# Fitting a minibinder to diphthine synthase

The surface our binder covered on diphthine synthase, from the Terrabacteria group, was mostly helical: a stretch of aliphatic and aromatic side chains, with charged residues among them. Every binding effect you meet here is a forecast drawn from computed structures, and none was measured.

Here is the target sequence: MNKKDFAKELAVKADLSQKDATAILNDILDMIQSLLEKGEDVDFAGFGKFEVKERAARTGLNPRTKEPVEIPAKKRVVFSAKKALKEAVEGSANPQE

And here is the 84-residue minibinder we started from: HNELEAIARESPAQRAERPMLSFLIGLLGILIERAAAKGGRRAQRRLRRAKRIVRDARENPMSASRLMDNFAELARIYVQIRRQ

Computed backbone of the complex, before any changes:
Amino acid sequence: MNKKDFAKELAVKADLSQKDATAILNDILDMIQSLLEKGEDVDFAGFGKFEVKERAARTGLNPRTKEPVEIPAKKRVVFSAKKALKEAVEGSANPQE
Amino acid sequence: HNELEAIARESPAQRAERPMLSFLIGLLGILIERAAAKGGRRAQRRLRRAKRIVRDARENPMSASRLMDNFAELARIYVQIRRQ
Repeated sequence: MNKKDFAKELAVKADLSQKDATAILNDILDMIQSLLEKGEDVDFAGFGKFEVKERAARTGLNPRTKEPVEIPAKKRVVFSAKKALKEAVEGSANPQE
Repeated sequence: HNELEAIARESPAQRAERPMLSFLIGLLGILIERAAAKGGRRAQRRLRRAKRIVRDARENPMSASRLMDNFAELARIYVQIRRQ
């Protein structure tokens, strides 16, 4: 199920326009993005945890010139699935249909 | 009968949706809380209802279908708060 399909189901079940349902999903995604940009974890019990892992900015050396080089911080978004999500995903494999 | 049996009978697609829906319910609950802080007095009444829905979904096993119904109810609450 992609975002478009989920928005369609939400619109029907909630008696909302497709536009409003899509806006809600976008607001959710924007909130996750905003929290991660601030360095905050998004942790949901039973599902998983979004976290920002970061290698700090540091000063390295250009090996040829020996001059200082700024190596910028690199942020990575990491999602860690919890047991319930992992089990649900493993069960999504077609068990024989 | 009980919700555990409903969960056990879920299709592969429904099983994959259940943890995502639980996650989205929690996030929408946070959005509702933030919007209610900006929205005013009517928003606080709606926030109380939303908090019950989020709490129930977090504390009780629910099928994907029931989680989707709960998410839809939260979506309605969110739109009502945003309109204020």

The binder's helix 2 laid F23, L24, L27 and L31 across a hydrophobic patch that included target F6, I28, M31, F44 and F47. Its helix 4 covered target L10, K13 and A14, and reached target D27 through Y78 and R82. A script chose the mutations, always applying them to the best design so far, which we'll call the parent sequence.

## 1. A16R/M68Y/A75Y

Under A16R/M68Y/A75Y, predicted binding was worse. Binder A16 had grazed target A88 and S92, M68 had rested on target F6, E9, L10 and K13, and A75 on target L10. All three side chains grew, so crowding was possible, but the mutant could not be placed reliably enough to tell.

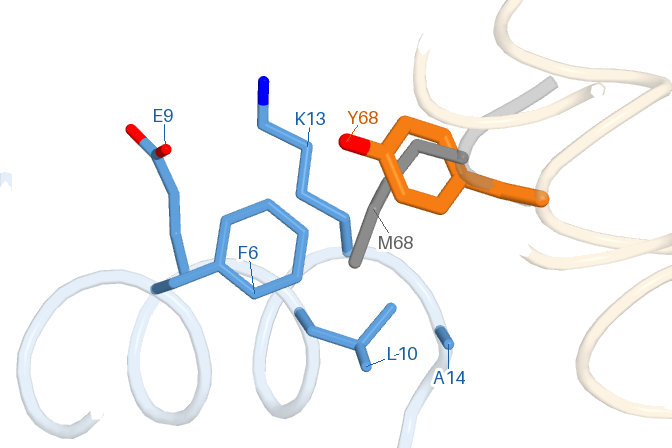
M68Y beside target F6, E9, L10, K13 and A14, with the old side chain gray, the new one orange and target residues blue. Throughout, dashed lines are the polar contacts of just the one model drawn; only those that persist from model to model count as bonds in the text.

## 2. A72D/Y78H/R83A

With A72D/Y78H/R83A in place, the binder was expected to bind far worse. Binder A72 had sat against target K13 and A14, Y78 had touched target I24 and hydrogen-bonded to D27, and R83 had skimmed target D20. No dependable pose emerged. Burying an aspartate may have been costly, as may losing the tyrosine's reach.

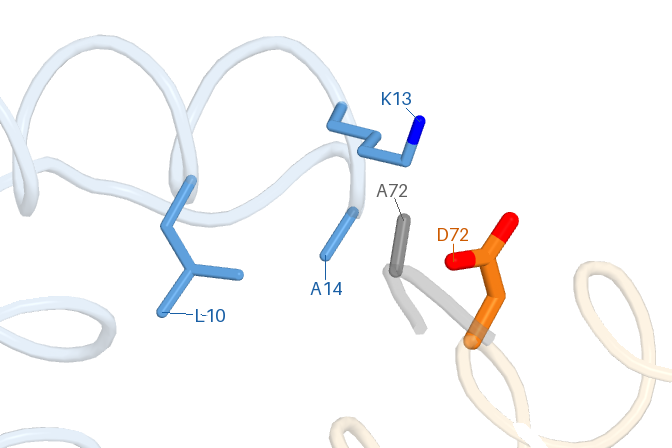
A72D beside target L10, K13 and A14.

## 3. E17S/L28P/A72D

E17S/L28P/A72D greatly weakened modelled binding and left the pose uncertain. Binder E17 had only brushed target M1, but L28 had leaned on target I24. Proline there probably disrupted helix 2, while aspartate again replaced the small side chain facing target K13 and A14.

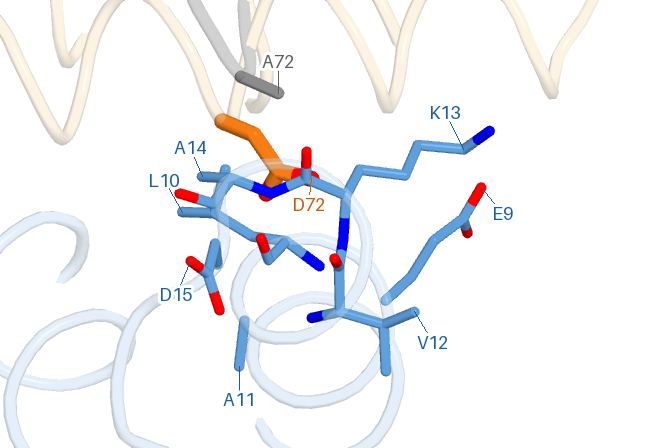
A72D, laid onto the parent's pose, beside target residues E9 through D15.

## 4. F23L/M68Y/A72G

Next came F23L/M68Y/A72G, and the result was a far tighter predicted binder than the parent sequence. Binder L23 kept target F44 and F47 but released I32 and F50. Y68 lay on target L10, K13 and A14, giving up methionine's contacts with F6 and E9, and G72 just grazed target A14 and L16.

The neighbours adjusted too. Binder E17 took over from D69 in a salt bridge to target K13, binder M20 replaced L21 and F71 on target F6, and F71 reached target L16. Perhaps glycine made room for the tyrosine one turn away, though no single mutation could be credited. This mutant became the parent sequence.

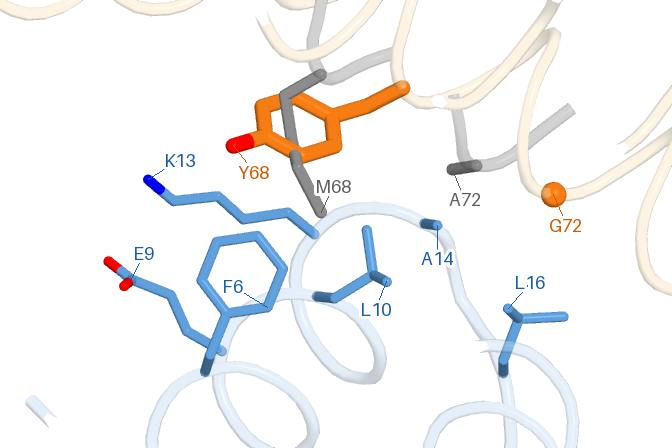
M68Y and A72G beside target F6, E9, L10, K13, A14 and L16.

## 5. L24W/Y68F/R76K

Grafting L24W/Y68F/R76K onto the parent sequence sharply loosened its predicted grip. Binder L24 had touched target F6, Y68 had covered target L10, K13 and A14, and R76 had hydrogen-bonded to the backbone of target D15. Without a trustworthy pose, tryptophan's bulk, the missing hydroxyl and the lost guanidinium all remained suspects.

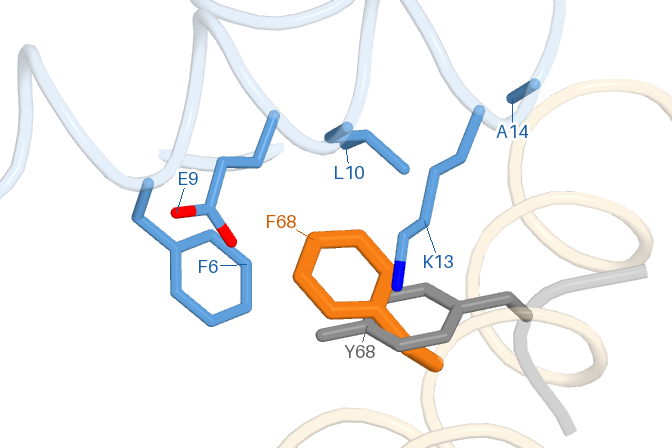
Y68F beside target F6, E9, L10, K13 and A14.

## 6. E17Y/L23K/F71E

As a result of E17Y/L23K/F71E, computed affinity fell steeply, and no convincing complex formed. Binder E17 had paired with target K13, L23 had met target F44 and F47, and F71 had met target L10 and L16. Charges at those last two sites would presumably have shed water with little in return.

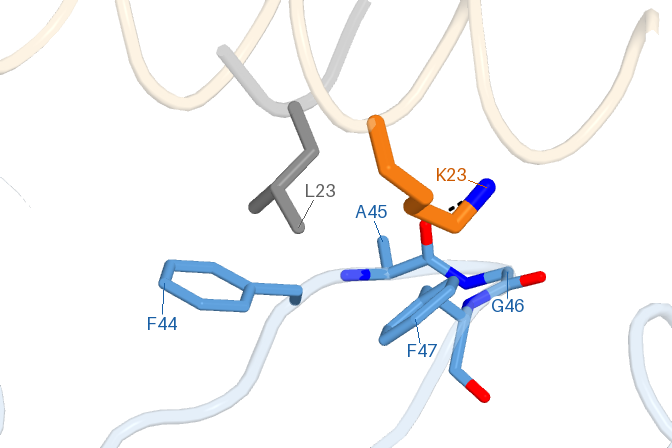
L23K beside target F44, A45, G46 and F47.

## 7. L24Y/L28N/V79A

Under L24Y/L28N/V79A, modelled binding was far worse. Binder L24 had rested on target F6, whereas tyrosine found no lasting partner. N28 still met target I24, now offering a polar amide to a hydrocarbon, and A79 nearly lost target D20. New contacts elsewhere, including binder M20 on target F47, apparently did not compensate.

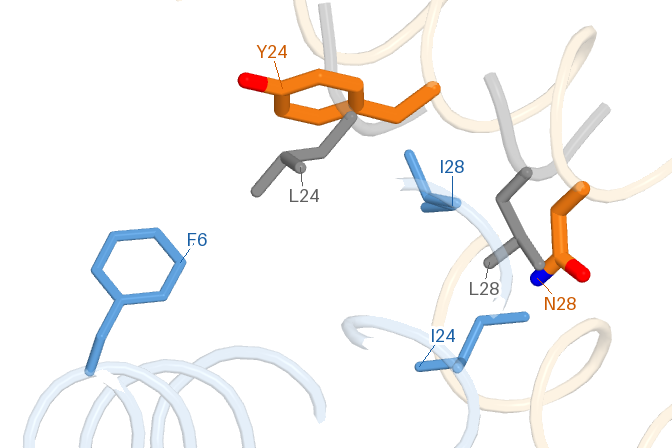
L24Y and L28N beside target F6, I24 and I28.

## 8. A16R/E17R/L27A

With A16R/E17R/L27A in place, the binder was predicted to bind better. Binder R16 stretched over target A88 and S92, where alanine had held no steady contact. Notice the charge swap at position 17: glutamate had paired with target K13 while sitting near E9, and arginine paired with target E9 while sitting near K13. Each had one attraction and one repulsion.

Binder A27 kept target I28 and F44 but released M31. Elsewhere, binder P19 gained target A84, L24 gained target L10, and Y68 lost target A14. The smaller residue at 27 may have let helix 2 settle differently, but the mutations were not separated. All three were carried into the new parent sequence.

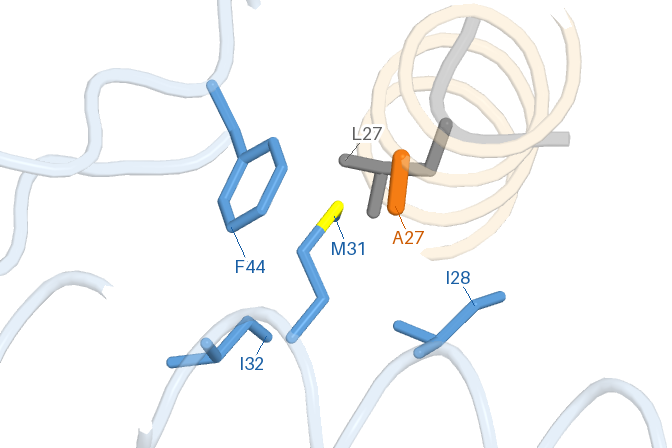
L27A beside target I28, M31, I32 and F44.

## 9. R16Y/G26L/F71Y

R16Y/G26L/F71Y weakened predicted binding. Binder Y16 let go of target A88 and S92, although L26 gained target F44 and Y71 stayed on target L10 and L16. Losing the arginine's contacts, or bringing a hydroxyl among leucines, may have outweighed the added packing.

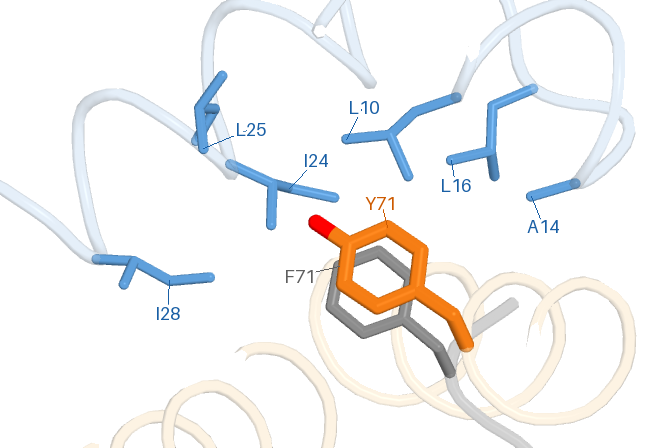
F71Y beside target L10, A14, L16, I24, L25 and I28.

## 10. M20W/I30V/V79F

The next mutant was M20W/I30V/V79F, a far looser predicted binder than the parent sequence. Binder position 20 moved from target F6 to F47, V30 kept target M31, and F79 spread over target D20, A23 and I24, where valine had only grazed D20. Meanwhile, binder R17 lost its bridge to target E9, and R16 lost target S92. The larger rings may have displaced that end of helix 2.

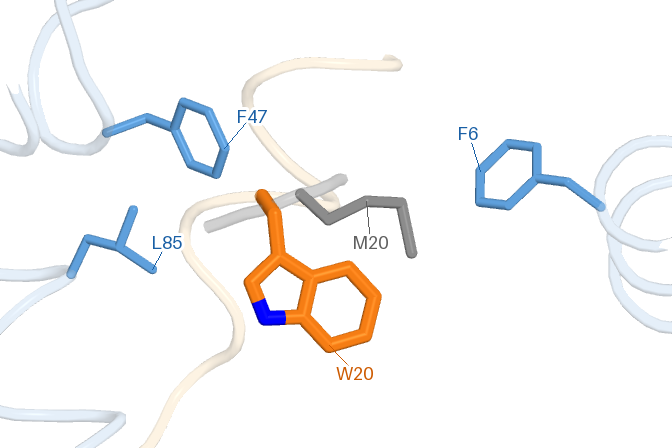
M20W beside target F6, F47 and L85.

## 11. S22R/F71L/A75V

Adding S22R/F71L/A75V to the parent sequence greatly loosened its modelled grip. Binder position 22 still only skimmed target A45. L71 kept target L10 but lost L16, while V75 added target I24 to its contact with L16. Binder R76 lost its hydrogen bond to the target's D15 backbone, suggesting that helix 4 sat less well.

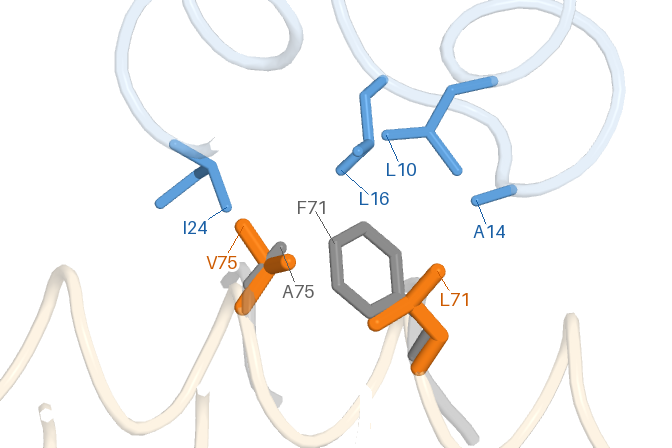
F71L and A75V beside target L10, A14, L16 and I24.

## 12. R17K/L24M/Y78V

Following R17K/L24M/Y78V, predicted affinity dropped a long way. Binder K17 kept the positive charge but not the bridge to target E9. M24 left target F6 and L10 for I28, and V78 still touched target I24 but could not hydrogen-bond to D27. Binder P19 also slipped off target A84 and L85, so the damage may have been widely spread.

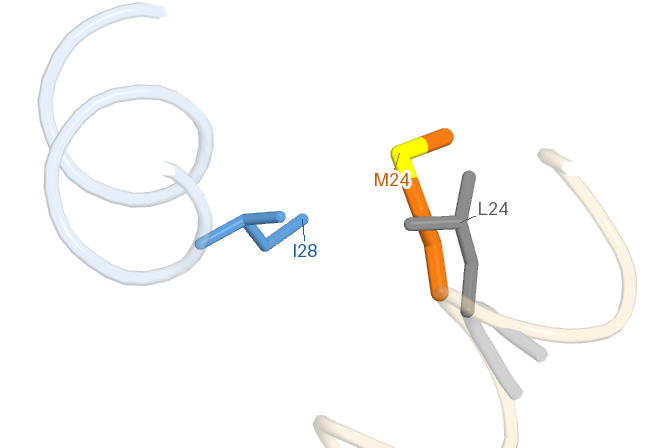
L24M beside target I28, with the old binder laid onto the new pose.

## 13. S22L/R34A/R82Y

Under S22L/R34A/R82Y, computed binding was worse. Binder S22 had brushed target A45, R34 had lain against target M31, and R82 had formed a salt bridge with target D27. None of the replacements held a steady contact, which suggested that one or both arginines had been contributing.

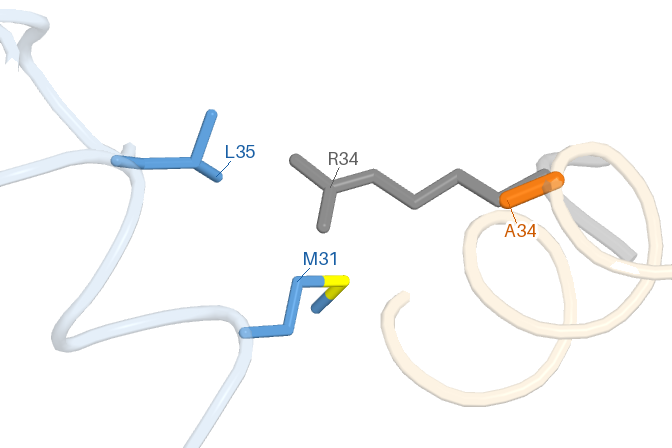
R34A beside target M31 and L35.

## 14. R16G/R17Y/L24F

With R16G/R17Y/L24F in place, the binder was expected to bind much worse. Binder G16 scarcely reached target A88, and Y17 traded the salt bridge for glancing contact with target E9 and K13. F24 met target F6 and I28 instead of F6 and L10. The pose shifted, possibly to accommodate that ring, and binder A27 lost target F44.

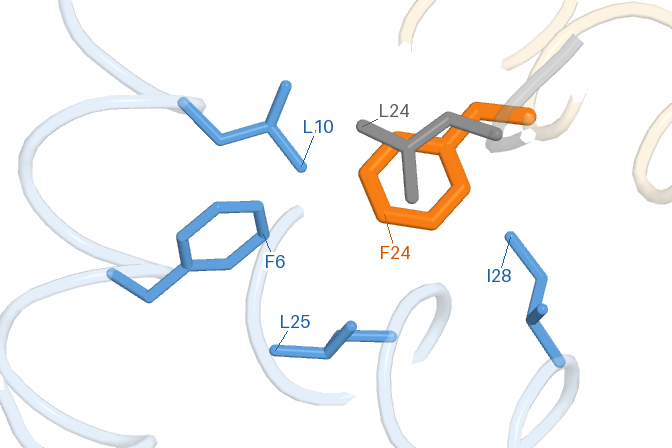
L24F beside target F6, L10, L25 and I28.

## 15. L23I/L28V/I30L

L23I/L28V/I30L severely weakened predicted binding. Binder I23 kept target F44 and F47, and L30 kept target M31, while V28 drew back from target I24. Those local changes hardly explained so large a loss. Altered branching may have nudged the helix, since binder R16, R17 and P19 lost their links to target S92, E9 and A84, respectively.

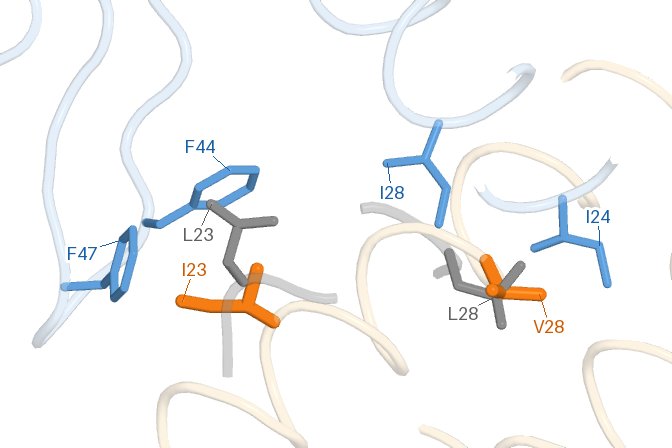
L23I and L28V beside target I24, I28, F44 and F47.

## 16. R17Y/G26I/L31E

Then came R17Y/G26I/L31E, modelled as a far looser binder than the parent sequence. Binder Y17 exchanged the bridge to target E9 for a hydrogen bond to K13, and I26 gained target F44. E31 touched target D27, I28 and M31 just as leucine had. But consider the chemistry: an acid now sat beside another acid and two hydrophobic residues, probably a poor match.

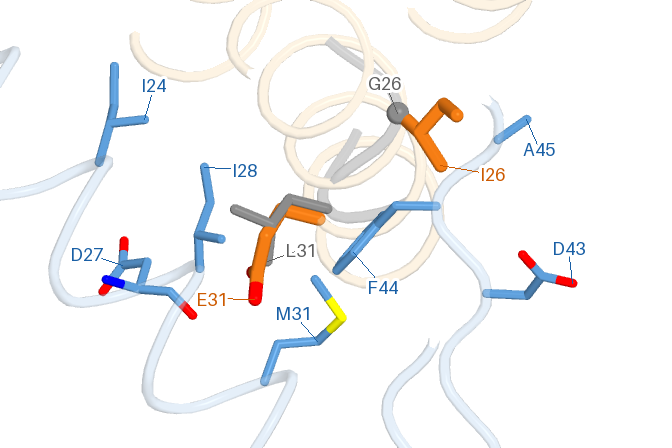
L31E and G26I beside target residues including D27, I28, M31 and F44.

## 17. P19V/L31K/A75Y

Grafting P19V/L31K/A75Y onto the parent sequence drastically loosened its predicted grip and left no reliable pose. Binder P19 had nestled among target F47, A84, L85 and A88, L31 against target D27, I28 and M31, and A75 against target L16. Lysine might have complemented the aspartate but likely suited its hydrophobic neighbours poorly, and tyrosine may have been too large at 75.

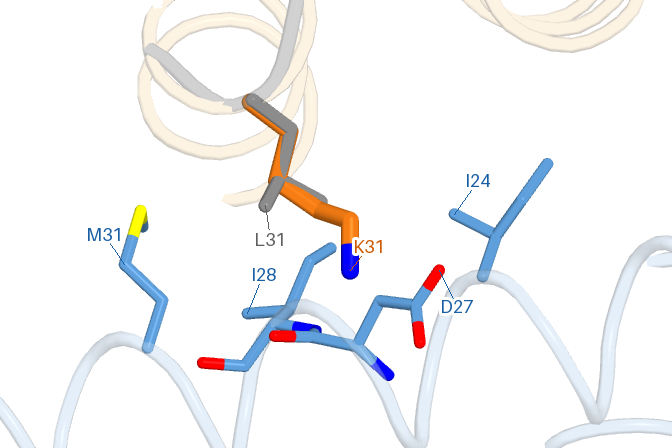
L31K, laid onto the parent's pose, beside target I24, D27, I28 and M31.

## What this target wants from a binder

The best design was mutant 8, which carried A16R/E17R/F23L/L27A/M68Y/A72G relative to the start. It was predicted to bind far better than the starting design, with a confidently modelled interface.

Here is its sequence: HNELEAIARESPAQRRRRPMLSLLIGALGILIERAAAKGGRRAQRRLRRAKRIVRDARENPMSASRLYDNFGELARIYVQIRRQ

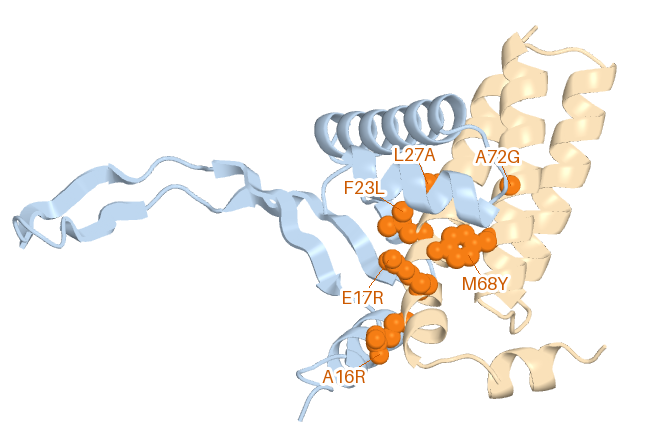
The whole final complex, with the target pale blue, the binder pale orange and side chains that differ from the start as orange spheres.

So what should you take away? Mutations came in groups, so each preference is an inference. On binder helix 2, the predictions favored a modestly sized hydrophobic face: P19 by target F47 and L85, M20 and L24 on target F6, L23 and A27 by target F44, L28 on target I24, and I30 and L31 on target M31. On helix 4, they favored aromatic Y68 and F71 over target L10, with small residues at 72 and 75.

Around that core, they favored long side chains with polar ends: R16 on target A88 and S92, R17 paired with target E9, R34 on target M31, R76 at the target's D15 backbone, and Y78 and R82 at target D27.

The predictions disfavored mutants with charges at binder positions 23, 31, 71 or 72, large rings at 20, 24 or 75, or proline at 28. Even conservative swaps fared badly together, so on this surface the shape of a hydrophobic side chain appeared to matter along with its chemistry.